The binder covered a mostly helical surface of the SUKH-4 immunity protein from a Streptomyces toxin-antitoxin system, where hydrophobic side chains from helices and strands lay between largely acidic patches.

Target sequence: MVIALDPADGKVYAFPEGDPLDAYVQLHRDVESLAYTLLAFQEFADACRSGADLDQLETHFKEKINSFDPIPFAAEESEWTRIIEEILEESWSA

Starting minibinder, 85 residues in three helices: SISSEEMEELRKKIRKLTRALSSGEDPSDPEAIRAMRKFKELFEEIFEEIIEEDGGKFPHAREFMEQAMELLDELMEIIEFRQQQ

A model of the two together, with the target as the first chain:
């Protein structure tokens, strides 16, 4: 998987693994959205380790990001959805 | 360890830099450039604390975070190139 910034429009794109190279999708509105999401992700991941309600944490994180940038979670198969599912699965196995 | 107020100020400066790049303006604000570097340093700390210390439990998240770091490096190169134009 590759993530790239297009300097001509300022948008952040993802190139999903296993797909044709021209099947890229927009992942973030811009770099500000990427930065905001990464900072919020720190809080989410830390809270998951604390044993809080995982469904509530997932919902809160998605709502927080969507209120700022609706693009990261717009597609069901987005990279952010995959990241969240991975974190939640491993948090339960601990 | 960054306070909520510091995070908001960092975000605003990154927003200014991002808007300049999207509009084709020169990213000439040295405070916005310093803010991007500080964010990259903070992100590296987050990566190490959450992803690296869990013994590879999160391979997809790790790959994403490595790609995000490379993107930030490329962004800084673009900014430096545009400042020389």
């Amino acid at each position: 998987m590759v993530i790239a910034l297009d300097p001509a429009d300022g948008k952040v794109y993802a190139f999903p693994e296993g797909d044709p190279l021209d099947a890229y999708v927009q992942l973030h509105r811009d770099v500000e959205s990427l930065a905001y999401t990464l900072l919020a992700f720190q809080e989410f991941a830390d809270a998951c380790r604390s044993g809080a309600d995982l469904d509530q944490l997932e919902t809160h994180f998605k709502e927080k990001i969507n209120s700022f940038d609706p693009i990261p979670f717009a597609a069901e198969e987005s990279e952010w959805t995959r990241i969240i599912e991975e974190i939640l699965e491993e948090s339960w196995s601990a | 360890s960054i306070s909520s107020e510091e995070m908001e100020e960092l975000r605003k400066k990154i927003r200014k830099l991002t808007r300049a790049l999207s509009s084709g303006e020169d990213p000439s604000d040295p405070e916005a450039i310093r803010a991007m570097r500080k964010f990259k340093e903070l992100f590296e700390e987050i990566f190490e604390e959450i992803i690296e210390e869990d013994g590879g439990k999160f391979p997809h998240a790790r790959e994403f975070m490595e790609q995000a770091m490379e993107l930030l490096d490329e962004l800084m190169e673009i900014i430096e190139f545009r400042q020389q134009q």

All structures and all effects on binding were computed, not measured. Each mutant was made from, and compared with, the best binder so far, termed the parent sequence.

## Mutant 1

p.Ile14Lys/p.Phe64Val/p.Gln67Val was predicted to weaken binding greatly. No reliable complex emerged. Binder Phe64 had nestled among target Ile3, Leu34, Trp80 and Ile83, so valine may have left a hydrophobic cavity, although its effect was not isolated.

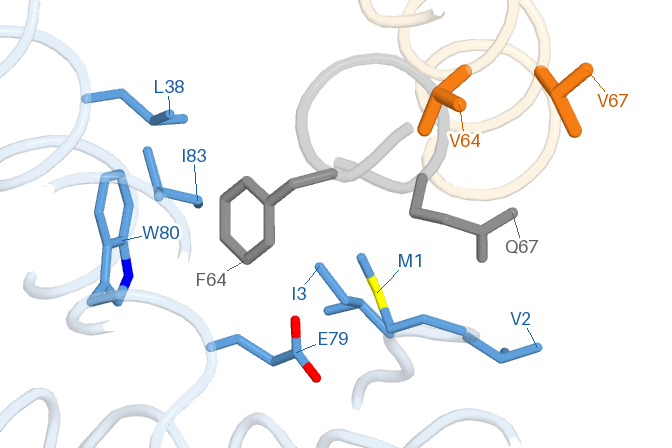
p.Phe64Val/p.Gln67Val overlaid on the parent pose near target Ile3 and Trp80, with old side chains gray, new ones orange and target residues blue. Only one of the repeated predictions is pictured each time, with dashes for its possible hydrogen bonds; a bond that most other predictions lack is treated as absent in the text.

## Mutant 2

The p.Phe43Met/p.Lys57Arg/p.Gln67Arg mutant was expected to bind about as well as the parent sequence. Binder Met43 and Arg57 preserved contacts with target Leu38 and Glu90, respectively. Binder Arg67 still lay against target Ile3 but lost the hydrogen bond to its backbone.

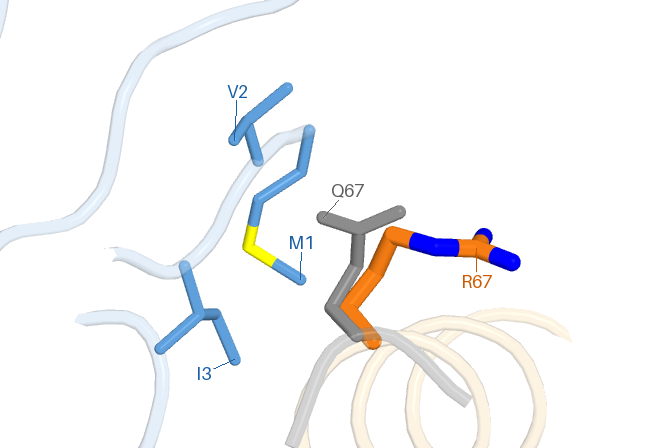
p.Gln67Arg beside target Met1, Val2 and Ile3.

## Mutant 3

Introducing p.Leu42Phe/p.Phe43Met/p.His60Arg raised predicted binding, and all three mutations were carried forward. Binder Arg60 replaced a hydrogen bond to target Glu79 with a salt bridge, despite the nearby positive charge of target Arg82. Binder Met43 reached target Gln42, while Phe42 grazed target Leu39. Both charge pairing and packing may have contributed.

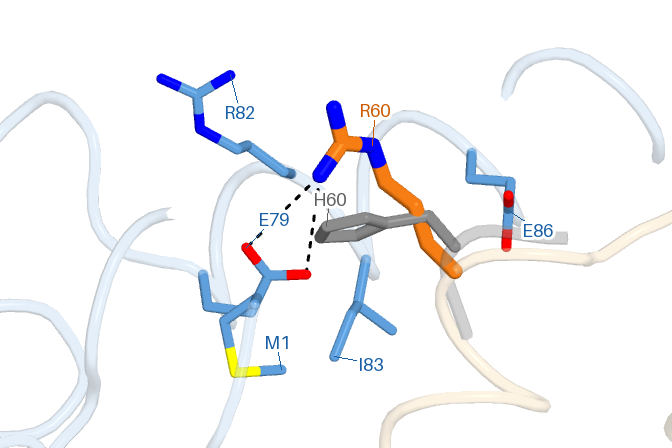
p.His60Arg beside target Glu79, Arg82 and Glu86.

## Mutant 4

p.Met43Val/p.Gln67Phe was computed to be unfavorable for binding. Binder Val43 scarcely reached target Leu38, suggesting that it was too short, and Phe67 lacked glutamine's hydrogen bond to the target Ile3 backbone.

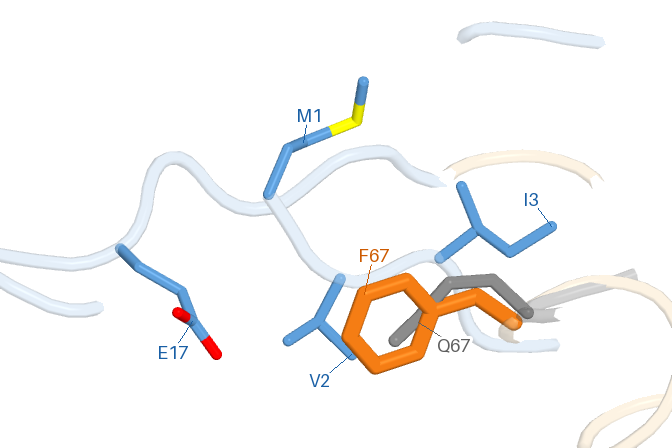
p.Gln67Phe beside target Met1, Val2 and Ile3.

## Mutant 5

For p.Thr18Asp/p.Lys57Gly/p.Ala68Val, the prediction was much weaker binding. Binder Asp18 brought a like charge near target Asp30, Gly57 gave up most contact with target Glu90, and Val68 added no firm packing. Repulsion or the flexibility of glycine could have mattered, but the causes were not separable.

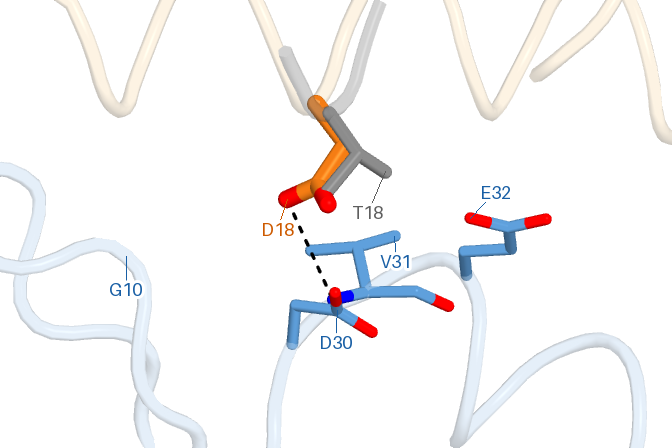
p.Thr18Asp beside target Asp30, Val31 and Glu32.

## Mutant 6

p.Arg15Asn/p.Ala68Val weakened modelled binding. The shorter, neutral binder Asn15 could not maintain the salt bridge to target Glu32, a plausible cost. Binder Val68 met target Leu38, although its branched side chain may have suited the helix less than alanine.

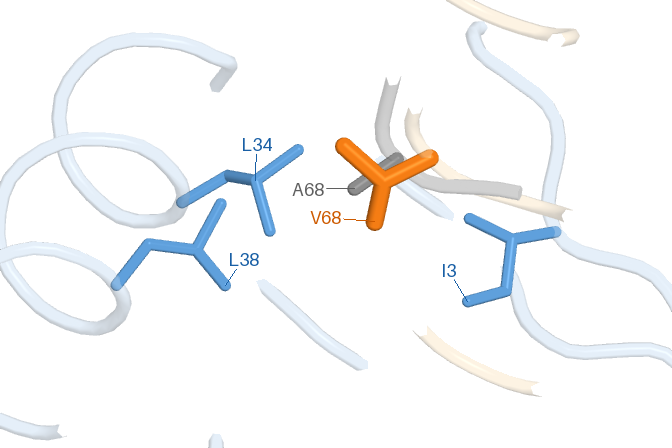
p.Ala68Val beside target Ile3, Leu34 and Leu38.

## Mutant 7

p.Ile14Phe/p.Met43Lys/p.Glu49Ala was expected to leave the binder far less able to bind. The complex could not be modelled with confidence. Possible causes included a charge at binder position 43, beside hydrophobic target Leu38, and a bulky ring near target Ala35.

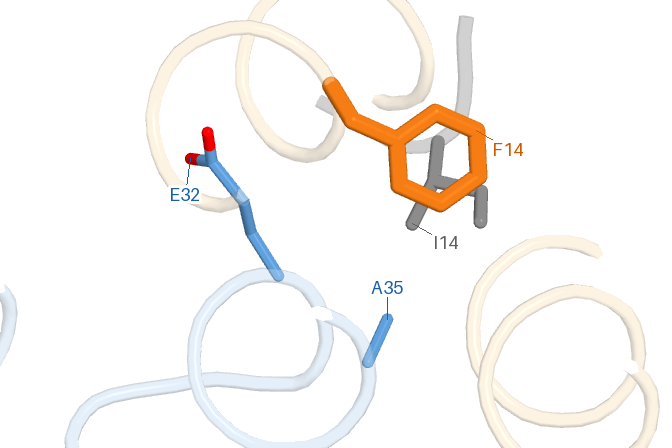
p.Ile14Phe overlaid on the parent pose near target Glu32 and Ala35.

## Mutant 8

Introducing p.Arg11Leu/p.Gly56Lys raised predicted binding, giving a new parent sequence. Binder Leu11 traded a salt bridge with target Glu32 for packing across target Ala35, Tyr36 and Leu39. Binder Lys56 made no persistent contact, so this hydrophobic fit was the likelier explanation, though it was not tested alone.

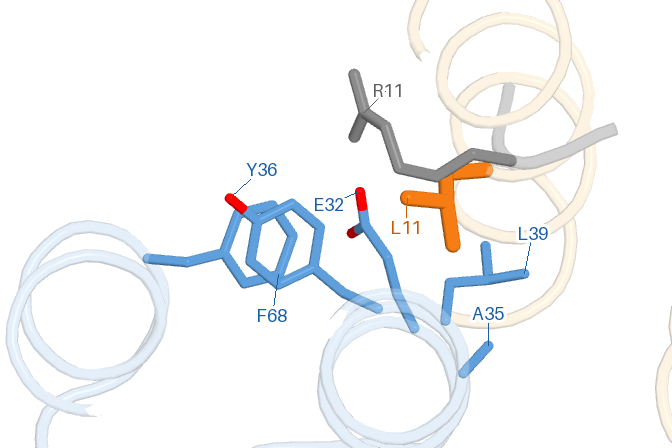
p.Arg11Leu beside target Glu32, Ala35, Tyr36 and Leu39.

## Mutant 9

p.Thr18Lys/p.Met43Val/p.Leu75Val was unfavorable for computed binding. Binder Lys18 formed salt bridges with target Asp30 and Glu32 but also approached target Arg29. The valines loosened contact with target Leu38, Leu5 and Val31, suggesting that lost packing outweighed the new charge pairs.

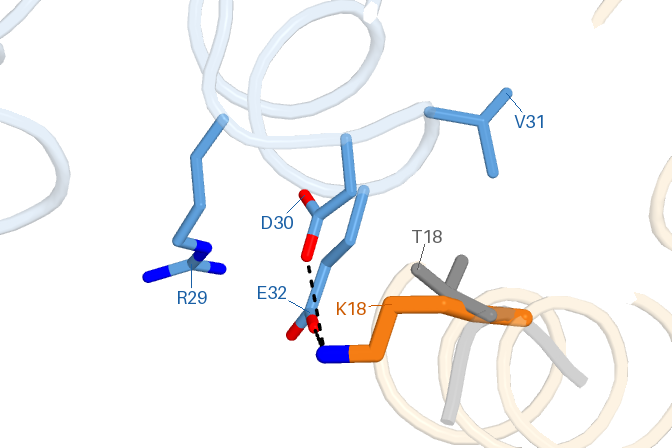
p.Thr18Lys beside target Arg29, Asp30 and Glu32.

## Mutant 10

For p.Gln67Gly/p.Leu75Ile, predicted binding was about the same, and the parent sequence was retained. Binder Ile75 maintained contact with target Leu5 and Val31. Binder Gly67 lost the hydrogen bonds to the backbone of target Met1 and Ile3, which therefore appeared dispensable.

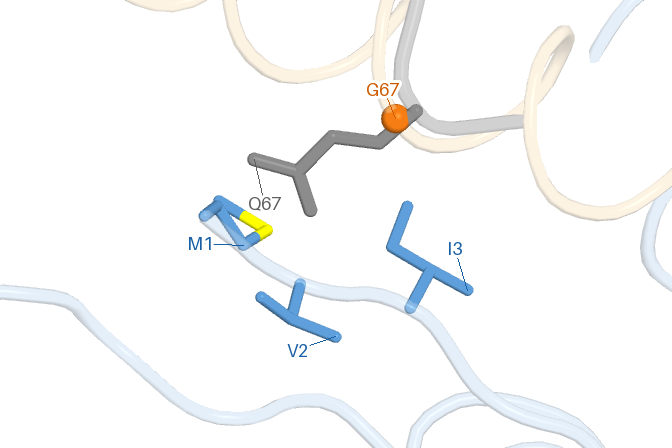
p.Gln67Gly beside target Met1, Val2 and Ile3.

## Mutant 11

p.Ser22Arg/p.Lys57Gly/p.Gln67Gly was predicted to weaken binding. Binder Arg22 paired with target Asp30 but sat near target Arg29, Gly57 left the interface, and binder Arg60 lost its salt bridge to target Glu79. Because p.Gln67Gly had been tolerated, the other mutations were the likelier causes.

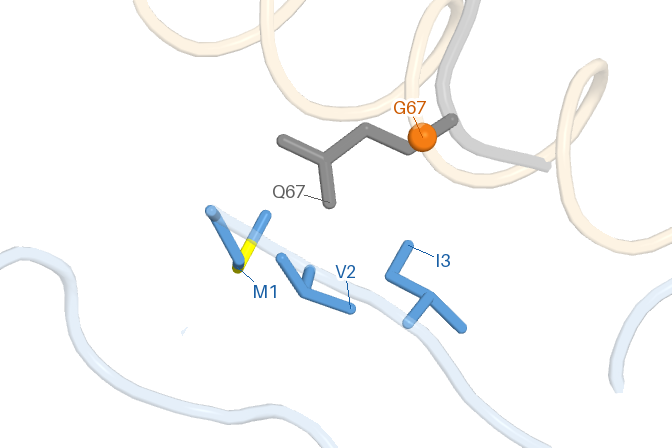
p.Gln67Gly near target Met1, Val2 and Ile3.

## Mutant 12

The p.Leu11Ala/p.Arg82Tyr mutant was modelled as far less able to bind. Binder Ala11 touched target Glu32 instead of Ala35, Tyr36 and Leu39, and was probably too small to cover that patch. Binder Tyr82 lost only a marginal contact with target Pro7.

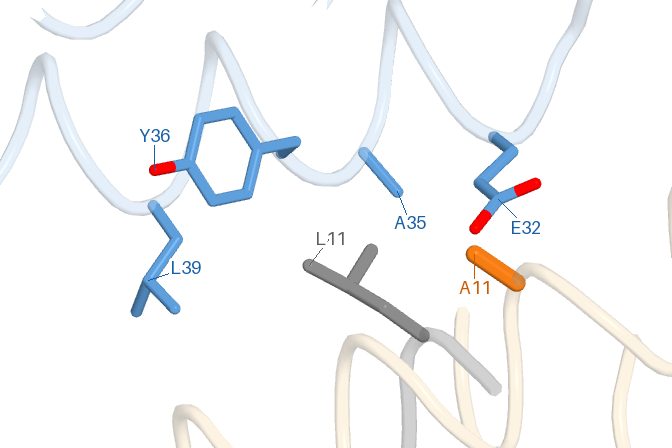
p.Leu11Ala beside target Glu32, Ala35, Tyr36 and Leu39.

## Mutant 13

Introducing p.Ile2Val/p.Phe58Ile left predicted binding essentially intact, and neither mutation was kept. Binder Ile58 retained contact with target Glu86, Ile87 and Glu90 and added Trp92, suggesting that an aliphatic group could replace the phenyl ring. Binder position 2 remained without steady contact.

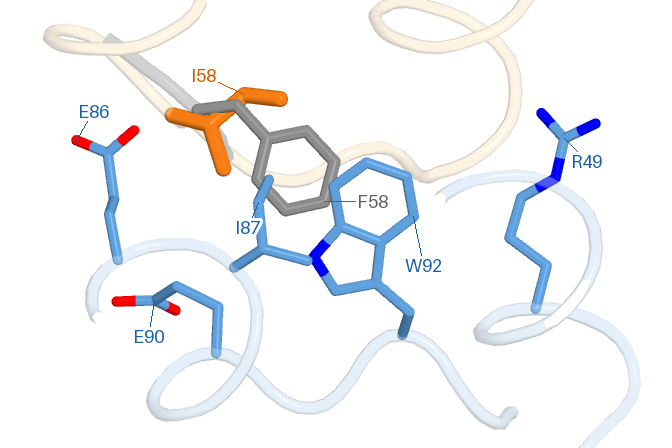
p.Phe58Ile beside target Ile87, Glu90 and Trp92.

## Mutant 14

p.Leu21Lys/p.Phe58Tyr was unfavorable for modelled binding. Binder Tyr58 kept the same partners as phenylalanine, and Lys21 leaned on target Pro7, which binder Ile78 no longer touched. These contacts did not clearly explain the decline.

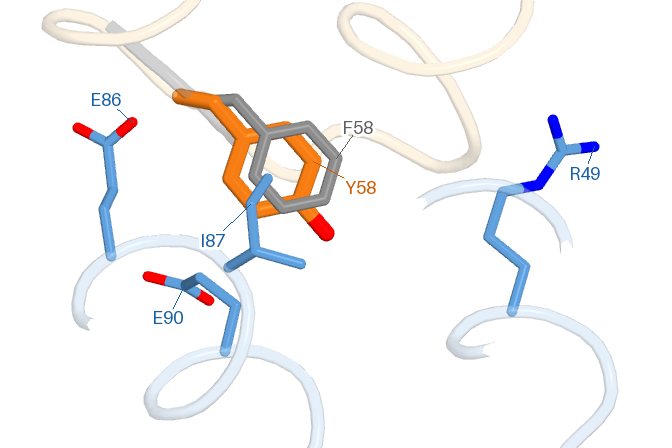
p.Phe58Tyr beside target Glu86, Ile87 and Glu90.

## Mutant 15

For p.Met7Gln/p.Phe58Trp, the prediction was stronger binding, and both mutations entered the parent sequence. Binder Trp58 extended to target Ala45 and Arg49, stayed against Ile87 and hydrogen-bonded to Glu90, which also gained a salt bridge from binder Lys57. Binder Gln7 simply preserved contact with target Leu39. The larger indole ring and its NH donor plausibly helped, although the mutations were not separated.

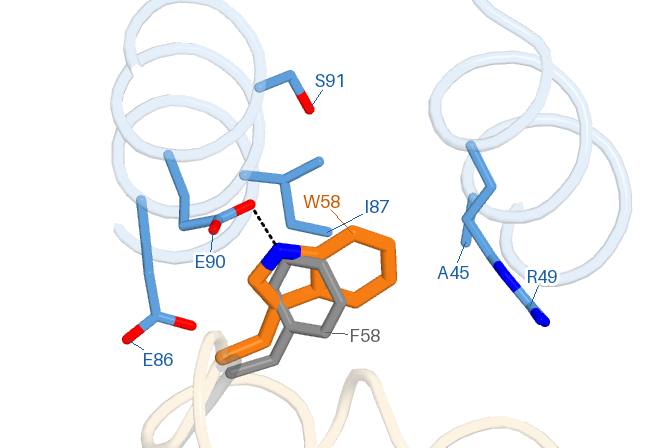
p.Phe58Trp beside target Ala45, Arg49, Ile87 and Glu90.

## Mutant 16

p.Leu17Phe/p.Thr18Asp had little effect on predicted binding and was not adopted. Binder Phe17 brushed target Val31. Binder Asp18 hydrogen-bonded to that residue's backbone, perhaps offsetting repulsion from target Asp30 and Glu32. Aspartate alone was thus unlikely to explain mutant 5.

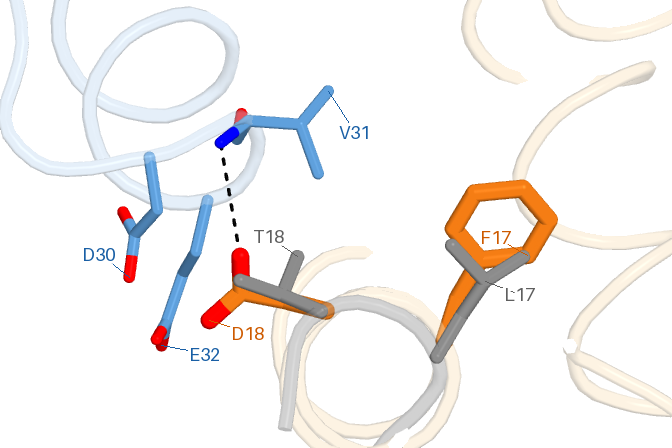
p.Leu17Phe/p.Thr18Asp beside target Asp30, Val31 and Glu32.

## Mutant 17

p.Phe39Val/p.Trp58Ile was expected to leave the binder less able to bind. Binder Val39 lost target Leu38 and Leu39, while Ile58 lost target Ala45, Arg49 and the hydrogen bond to Glu90. Reduced coverage at either site could have been responsible.

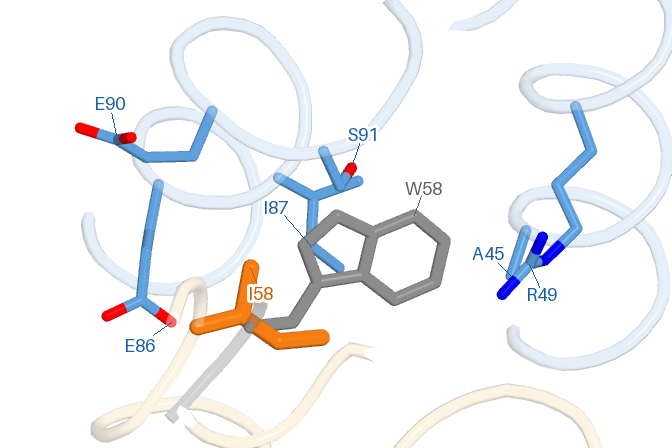
p.Trp58Ile beside target Ala45, Arg49 and Glu90.

## Mutant 18

Introducing p.Arg15Trp/p.Met36Arg/p.Arg60Leu sharply lowered computed binding. Binder Trp15 and Leu60 still touched the target but lacked the salt bridges to its Glu32 and Glu79, suggesting that packing could not replace charge pairing there. Binder Arg36 found no stable partner.

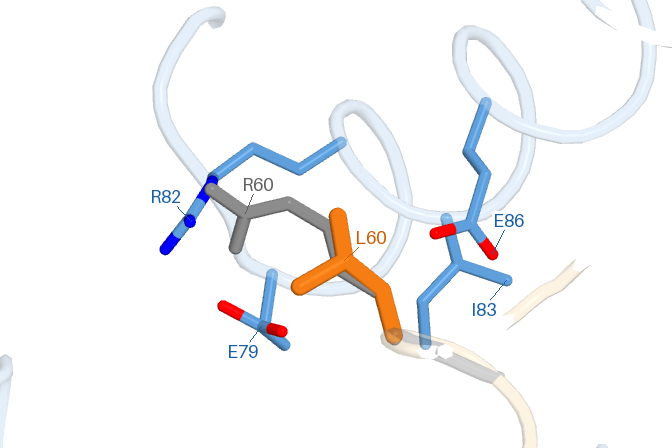
p.Arg60Leu beside target Glu79, Arg82 and Glu86.

## Mutant 19

p.Leu11Ala/p.Met36Leu/p.Ala61Ile was highly unfavorable for predicted binding. Binder Ala11 again vacated the patch around target Tyr36, and Leu36 made no lasting contact. Binder Ile61 reached target Trp80 and Ile83 but lost its backbone hydrogen bond to target Glu86, possibly through crowding.

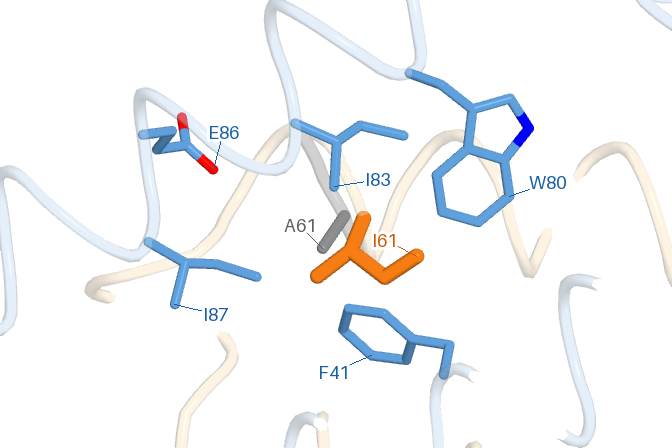
p.Ala61Ile beside target Phe41, Trp80, Ile83 and Glu86.

## Final design

Mutant 15 was the best overall, with predicted binding far better than at the start. It carried p.Met7Gln/p.Arg11Leu/p.Leu42Phe/p.Phe43Met/p.Gly56Lys/p.Phe58Trp/p.His60Arg.

Final sequence: SISSEEQEELLKKIRKLTRALSSGEDPSDPEAIRAMRKFKEFMEEIFEEIIEEDGKKWPRAREFMEQAMELLDELMEIIEFRQQQ

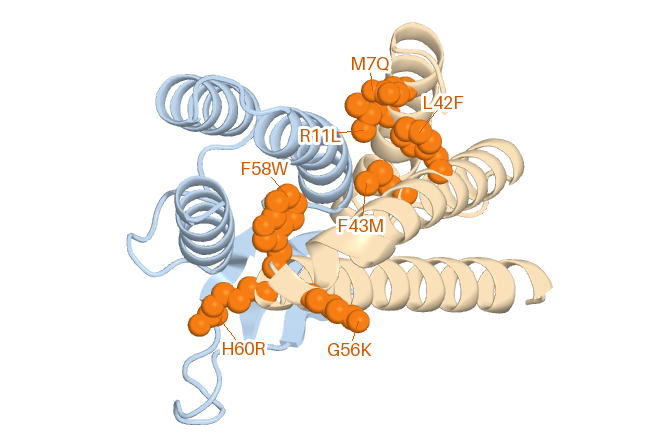
The final complex, with the target pale blue, the binder pale orange and side chains differing from the start as orange spheres.

## Preferences of the target

The predictions favored broad hydrophobic coverage. Binder Leu11, Phe39 and Met43 covered the target helix around Ala35, Leu38 and Leu39, binder Phe64 sat among target Ile3, Leu34 and Trp80, and binder Leu71 and Leu75 covered target Leu5. Around this core, they favored arginine at binder positions 15 and 60, facing target Glu32 and Glu79, and tryptophan at 58, spanning target Ala45 and Glu90. Binder position 67 appeared more permissive.

The predictions disfavored mutants that put alanine or valine at binder position 11, 39, 43 or 64, removed either arginine, enlarged Ala61 or Ala68, or placed glycine at 57. Because every mutant combined several changes, these preferences remained inferences.